User: The target is the acetolactate synthase small subunit from Celerinatantimonas, possibly just one domain of it.

Target sequence: MNQHTFEMQTRSAPEVLERILRVTRHRGFTVKSMQMDELGSEQAIRIRFTVCSERSISLLFNQLNKLIDVAQINELCNDQQQKWA

Starting minibinder sequence: DDDDEDDDDLDEDDIQLYKIALKAMINLMRRRIRRYKRRIEELEKNATTPKDRRKLRRMKREFPRMVRSNGRWIKEFAEYFAERIRRKAENQ

Backbone model:
């Protein structure tokens, strides 16, 4: 079981968030935590996920990158996971 | 690309994921409120011109609109998932 933390930028709409959550879970990834921060506009947010799975994280990234409302997926190492103020 | 799988079972893990998401949304709103209040306080402390005072009044006027917009987003997300939970219960 491997843990990964990554961030992405997305349109801030309920249906977009629901789709992201559904894709993540359907592909066999368990969300351990989630954080959000603003991106300078009310229409967009940055989401940080910490997920666990036996599967390769690249499977999840490939599926999330197909979503038109999701951009700039970047994996973080442990040293980069400072809390947003 | 579609919604063929949106009626999958909502189990207890799905409900927990939903709660995690709502907590993150609420924490974002709290952070936005705190940051906005700090900017208002800094401008009040440093406002010396009529232009600064006009900006301060605009920021104070826009603050409740920002809070309502964030609250609406959270409410819409919560209602979206509440409807899915209700549909699952009716299919039991």
């Amino acid at each position: 079981m491997n843990q990964h933390t990554f961030e992405m930028q997305t349109r801030s709409a309920p249906e977009v968030l629901e789709r992201i959550l559904r894709v993540t879970r359907h592909r066999g990834f368990t969300v351990k935590s989630m954080q959000m921060d603003e991106l300078g506009s009310e229409q967009a947010i940055r989401i940080r996920f910490t997920v666990c799975s036996e599967r390769s994280i690249s499977l999840l990234f490939n599926q999330l990158n197909k979503l038109i409302d999701v951009a700039q997926i970047n994996e973080l190492c442990n040293d980069q996971q400072q809390k947003w103020a | 690309d579609d919604d063929d799988e949106d009626d999958d079972d909502l189990d207890e893990d799905d409900i927990q994921l939903y709660k995690i998401a709502l907590k993150a949304m609420i924490n974002l709103m709290r952070r936005r409120i705190r940051r906005y209040k700090r900017r208002i306080e800094e401008l009040e402390k440093n406002a010396t011109t009529p232009k600064d005072r006009r900006k301060l009044r605009r920021m104070k006027r826009e603050f409740p609109r920002m809070v309502r917009s964030n609250g609406r987003w959270i409410k819409e997300f919560a209602e979206y998932f509440a409807e899915r939970i209700r549909r699952k219960a009716e299919n039991q």

Model: All structures and outcomes discussed here come from a structural model, so they are plausible predictions that no measurement has confirmed.

User: With the starting design as the template, what does D9N do in the binder?

Model: Predicted affinity is essentially unchanged. D9 sits in a loop near the binder's N-terminus and has no lasting contact with the target, nor does the asparagine that replaces it. Removing this charge seems to matter little, and the template stays as it is.

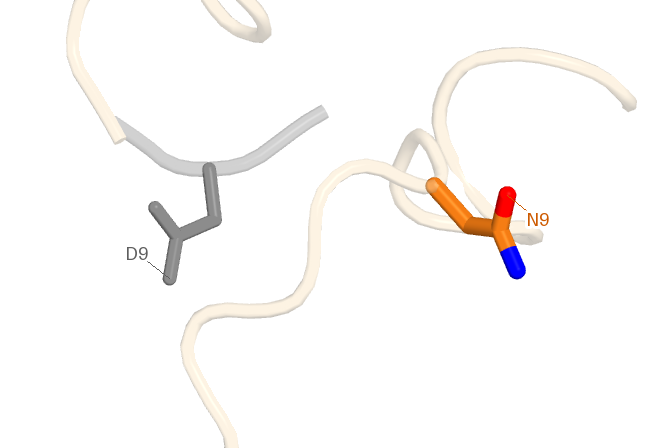
Close-up of D9N, with the old binder overlaid on the new pose, the old side chain gray and the new one orange; target residues would be blue, but none is near enough to appear. These views use one predicted model apiece and draw its polar contacts as dashes; the description keeps to bonds found in a majority of the models.

User: What about R35S, in the binder's first helix?

Model: This mutant is inferior by the score and is set aside. R35 forms salt bridges with the target's D37 and E38 and a hydrogen bond to the backbone of its A85. Serine keeps none of these, and the binder's R31 also loses its packing against A85. A long, positive side chain probably suits this acidic patch, whereas serine is short and uncharged.

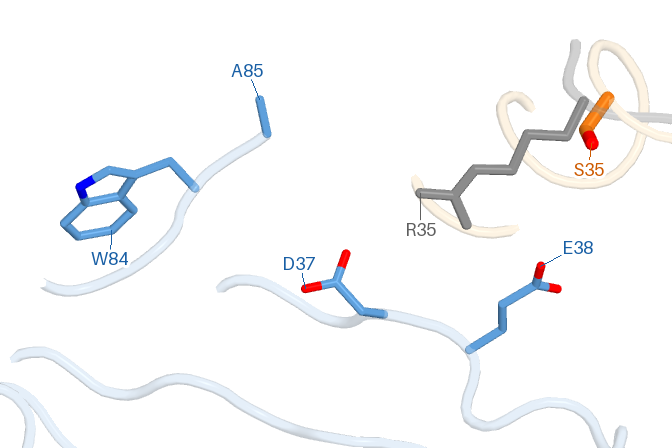
Close-up of R35S with target residues D37, E38, W84 and A85.

User: How does R31N/R32M fare on the same helix?

Model: It is expected to be a weaker binder, so neither swap is kept. R31 hydrogen-bonds to the backbone of the target's M36 and rests against A85, while asparagine holds on to neither. Methionine at 32 still packs against the target's E38 but cannot form the arginine's salt bridge. Either loss could explain the drop, since the swaps come together.

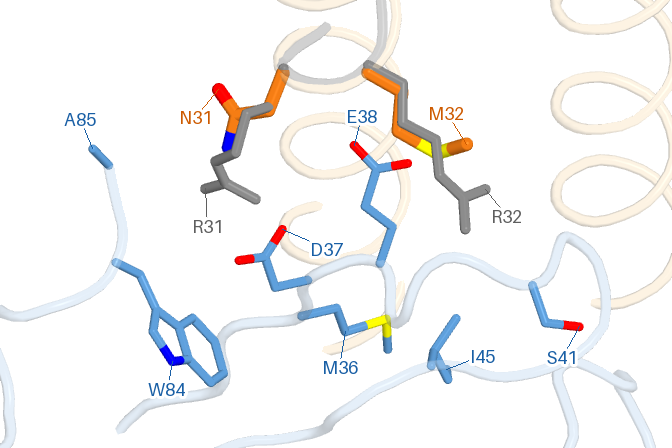
Close-up of R31N/R32M with target residues M36, D37, E38, S41, I45, W84 and A85.

User: And D3E/R35S?

Model: Predicted affinity is lower than the template's, and the pair is dropped. Binder position 3 lies in the N-terminal loop and makes no stable contact as either acid. S35 again gives up the links to the target's D37, E38 and A85, while the binder's L28 loses touch with E38 and its R31 with A85. R35S is inferior on its own, so it is the likely cause here too.

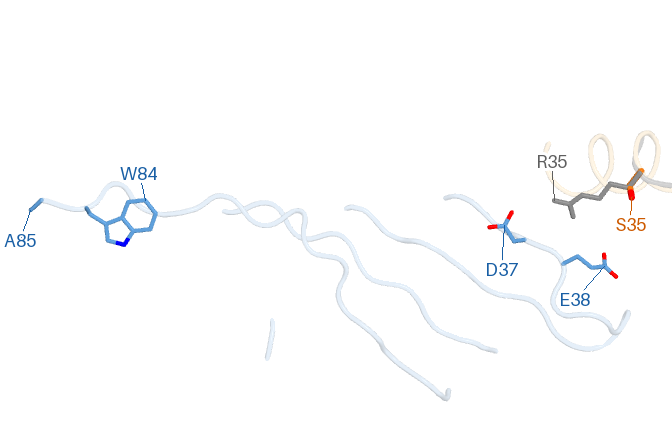
Close-up of R35S with target residues D37, E38, W84 and A85.

User: What happens with E76K, in the binder's second helix?

Model: The score is about level, and the template keeps E76. Glutamate and lysine both pack against the target's P14, although in the mutant the binder's W73 loses contact with the target's S12, and its F77 with P14. Both side chains have a hydrocarbon stretch that can lie against proline, which may be why the charge at the tip makes little difference.

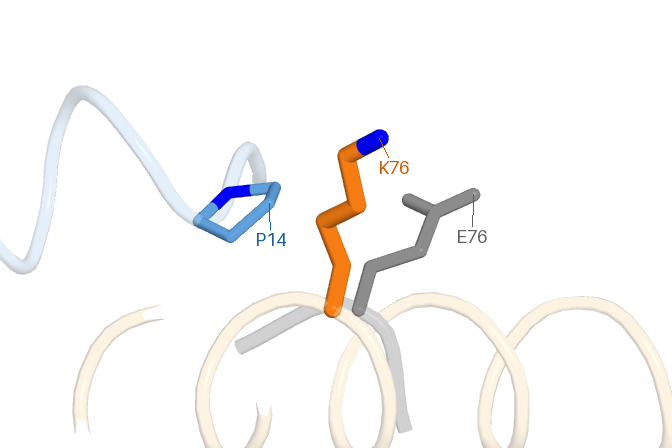
Close-up of E76K with target residue P14.

User: How does L28Q/Y80A compare?

Model: It is expected to bind about as well as the template and is not adopted. In the first helix, L28 lies against the target's M36, D37 and E38; glutamine keeps the first two and trades E38 for I45. In the second helix, Y80 packs against the target's E18, which alanine only grazes. Neither the leucine nor the aromatic ring looks essential, though opposing effects could be cancelling.

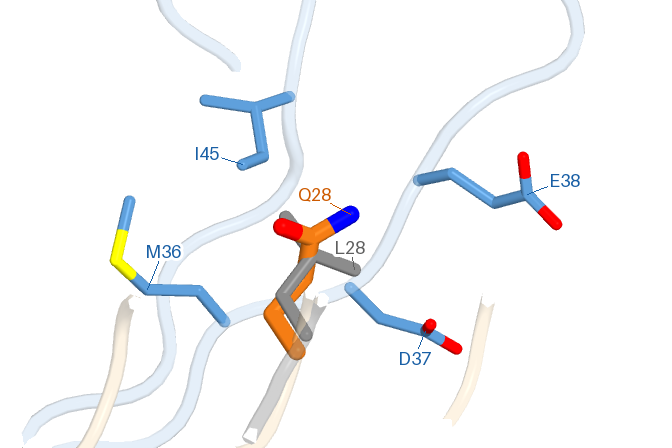
Close-up of L28Q with target residues M36, D37, E38 and I45.

User: What does Y80F do by itself?

Model: There is no real change in predicted affinity, so Y80 stays. Without its hydroxyl, the ring packs against the target's P14 and E15 instead of E18, and the binder's L28 slips off the target's E38. Along with the alanine mutant, this suggests that position 80 is fairly tolerant.

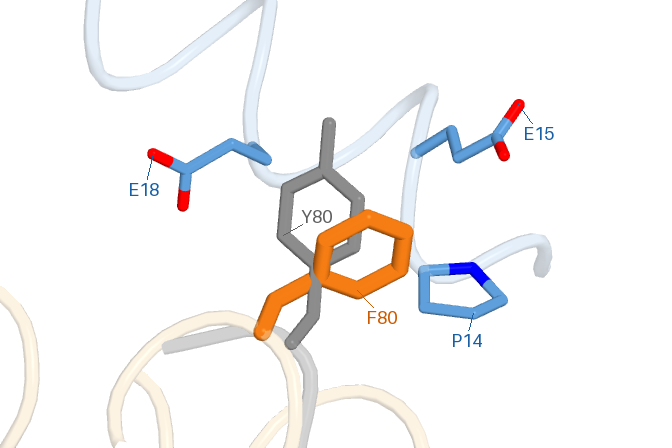
Close-up of Y80F with target residues P14, E15 and E18.

User: What is the result for R35N?

Model: The model expects a weaker binder, and R35 is retained. Asparagine makes no persistent contact, so the salt bridges to the target's D37 and E38 and the hydrogen bond to A85 disappear, as does the binder's R31 contact with A85. As with serine, polarity alone apparently cannot replace arginine's reach and charge.

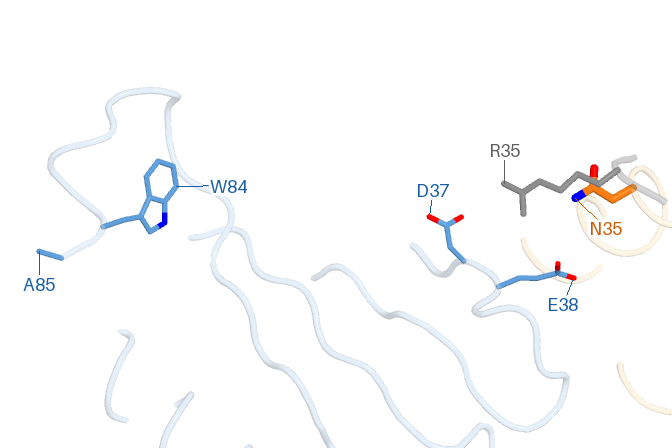
Close-up of R35N with target residues D37, E38, W84 and A85.

User: And D13M, early in the first helix?

Model: By the score it is roughly equivalent to the template, which is left alone. Neither aspartate nor methionine at binder position 13 engages the target consistently in this comparison. The added hydrophobic side chain seems to find nothing to pack against.

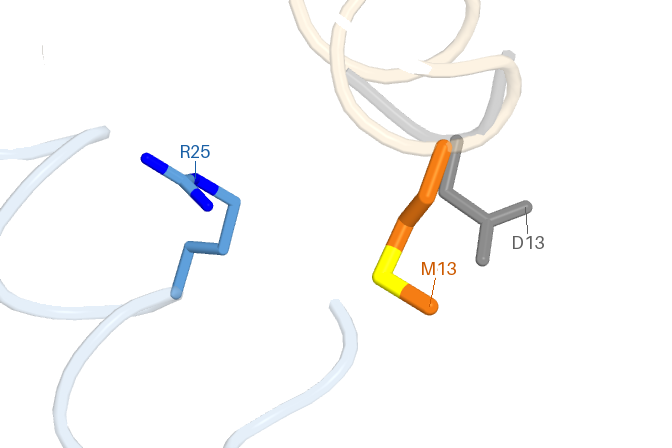
Close-up of D13M with target residue R25.

User: What comes of D2E/S69R?

Model: Predicted affinity is higher, and this mutant becomes the template. Binder position 2, in the N-terminal loop, has no regular contact before or after. In the second helix, S69 only brushes the target's E42, whereas arginine forms a salt bridge with it. The binder's nearby W73 also gains a hydrogen bond to the backbone of the target's S12 and packing against the target's L17, while leaving A13. The new charge pair is the likeliest explanation, but neither swap is tested alone.

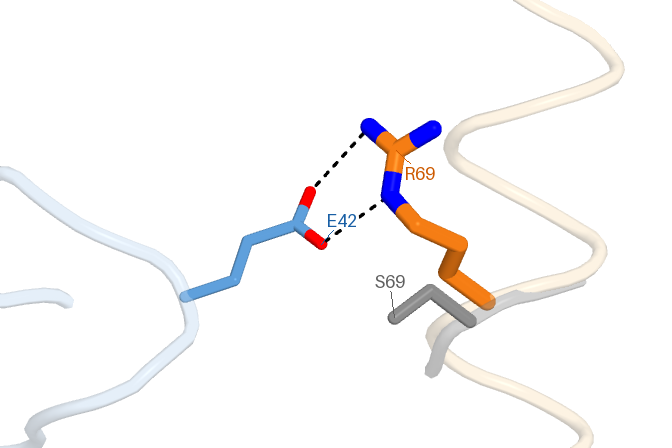
Close-up of S69R with target residue E42.

User: On that template, what does W73D do?

Model: It is superior by the score, so D73 joins E2 and R69 in the template. The tryptophan hydrogen-bonds to the backbone of the target's S12 and packs against its S12, L17 and I45, whereas aspartate touches only P14. Elsewhere, the binder's Y18 gains a hydrogen bond and packing with the target's E18, and the binder's E76 gains contact with P14. Packing is lost between binder R31 and target W84, binder F77 and target P14, and binder R84 and target E18.

The contacts at 73 alone do not explain the gain. One possibility is that removing the bulky ring lets the helices settle differently and brings Y18 into play.

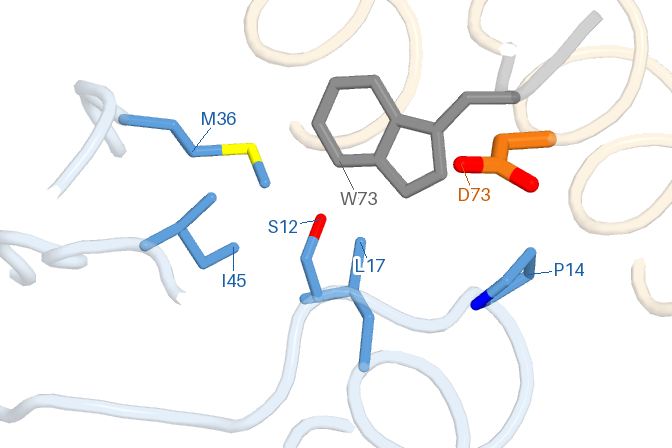
Close-up of W73D with target residues S12, P14, L17, M36 and I45.

User: How about R32Q?

Model: Predicted affinity is lower, so the template keeps R32. This first-helix arginine both packs against the target's E38 and forms a salt bridge with it, while glutamine hardly reaches it. The binder's R84 also loses its packing against the target's R22. The earlier methionine at 32 lacks the salt bridge too, so both mutants fit the idea that positive charge matters here.

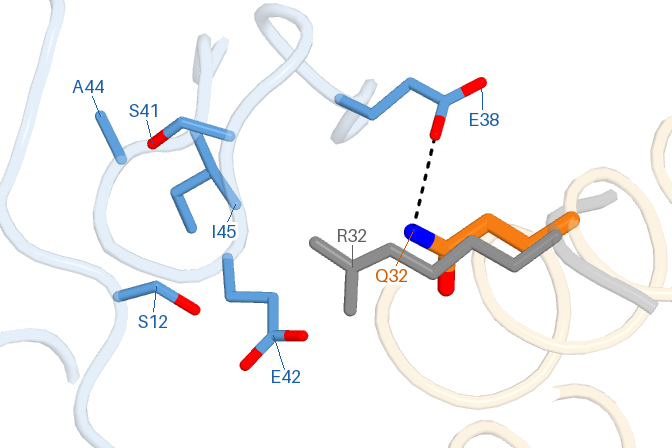
Close-up of R32Q with target residues S12, E38, S41, E42, A44 and I45.

User: What is the effect of T49S?

Model: The mutant is expected to be neither stronger nor weaker to any real degree, and it is not carried forward. Position 49 lies in the loop between the binder's helices, where neither threonine nor serine engages the target. The binder's R84 again comes away from the target's R22, which suggests that this contact counts for little.

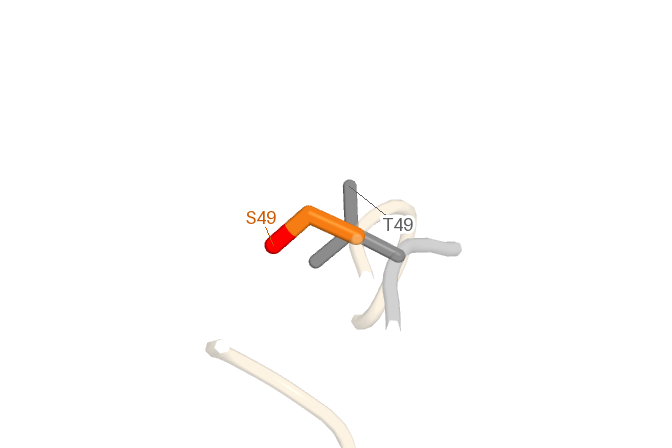
Close-up of T49S, with no target residue near enough to appear.

User: And Y18M, in the first helix?

Model: This is expected to be a much weaker binder, and Y18 stays. The tyrosine packs against the target's E18 and hydrogen-bonds to it, but methionine has no hydroxyl and makes no lasting contact. The binder's M25 also loses the target's L17, and its D73 and E76 both lose P14.

New contacts form between binder R31 and target W84, binder F77 and target P14, and binder Y80 and target E18, the last a hydrogen bond, but they evidently do not compensate. Y18 may therefore help hold the arrangement that appears with W73D.

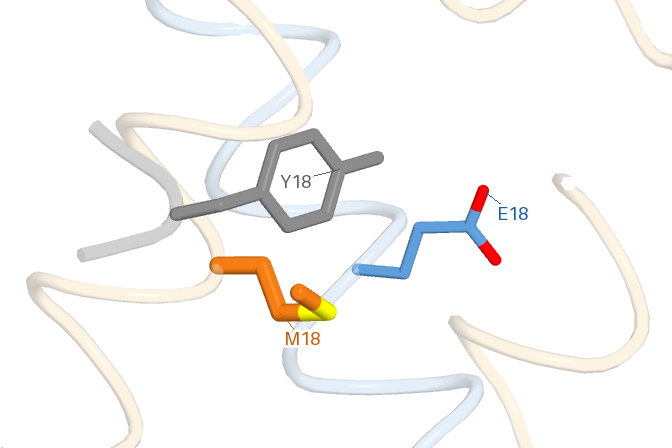
Close-up of Y18M with target residue E18.

User: How does R35E/M66Q turn out?

Model: It is inferior to the template by the score, and both swaps are discarded. Glutamate at 35 loses the salt bridges to the target's D37 and E38 and brings a negative charge toward that acidic patch. In the second helix, M66 has only a glancing contact with the target's E42, and glutamine has none that persists. The binder's R84 also leaves the target's R22. The serine and asparagine results make R35E the main suspect, although M66Q may contribute.

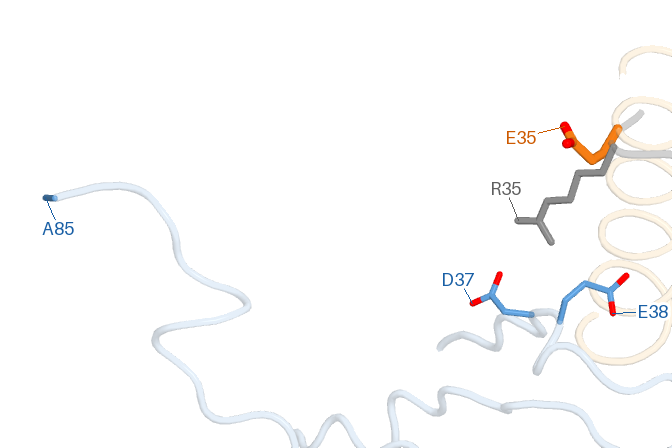
Close-up of R35E with target residues D37, E38 and A85.

User: What does D9N do on the current template?

Model: Predicted affinity is about the same, so the template is unchanged. Binder position 9 still has no stable contact with either side chain. The binder's R31 picks up packing against the target's W84, with no evident benefit.

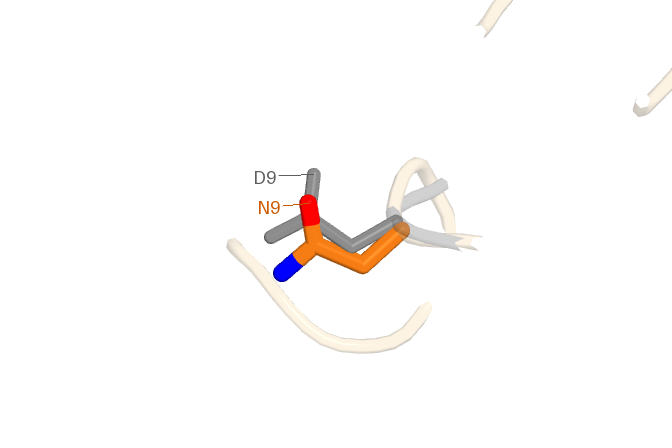
Close-up of D9N, with no target residue near enough to appear.

User: Which design is best overall?

Model: It is the starting design with D2E/S69R/W73D, which is superior to the start by the score and has a confidently predicted interface.

Final sequence: DEDDEDDDDLDEDDIQLYKIALKAMINLMRRRIRRYKRRIEELEKNATTPKDRRKLRRMKREFPRMVRRNGRDIKEFAEYFAERIRRKAENQ

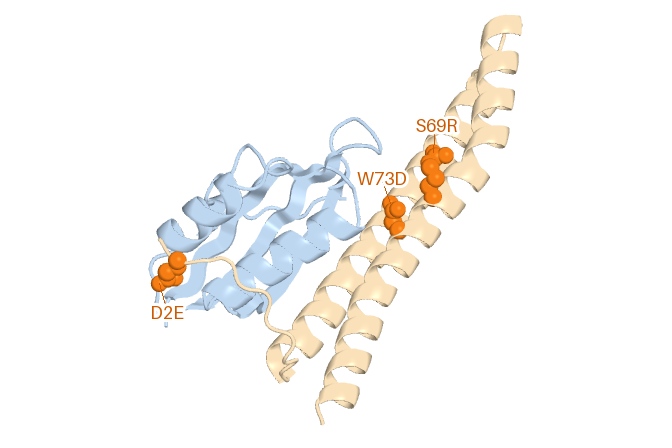
The whole final complex, with the target pale blue, the binder pale orange and the side chains that differ from the start shown as orange spheres.

User: What does this target want from a binder?

Model: The predictions favor long, positive side chains facing the target's acidic D37, E38 and E42. Binder R35 and R32 have direct support from single swaps, while R31 and R69 are supported only by paired ones. In the final design they also favor tyrosine at binder position 18, offering a ring and a hydroxyl to the target's E18. At 73, the small aspartate is preferred to tryptophan, possibly for an indirect reason.

The modelled interface also has a hydrophobic middle, where the binder's L17, I20, A21, A24, M25, L28 and F77 cover the target's L17, L21, V31, M34 and M36. The binder's D11, D13 and D14 pair with the target's R25. These positions are mostly untested, and on the starting template the mutants at 13 and 28 make little difference, as do those at 76 and 80. Loop positions 9 and 49 also appear tolerant.

The predictions argue against short neutral or acidic side chains at binder position 35, against removing the charge at 32, and most strongly against trading Y18 for a side chain like methionine that leaves the target's E18 without that partner.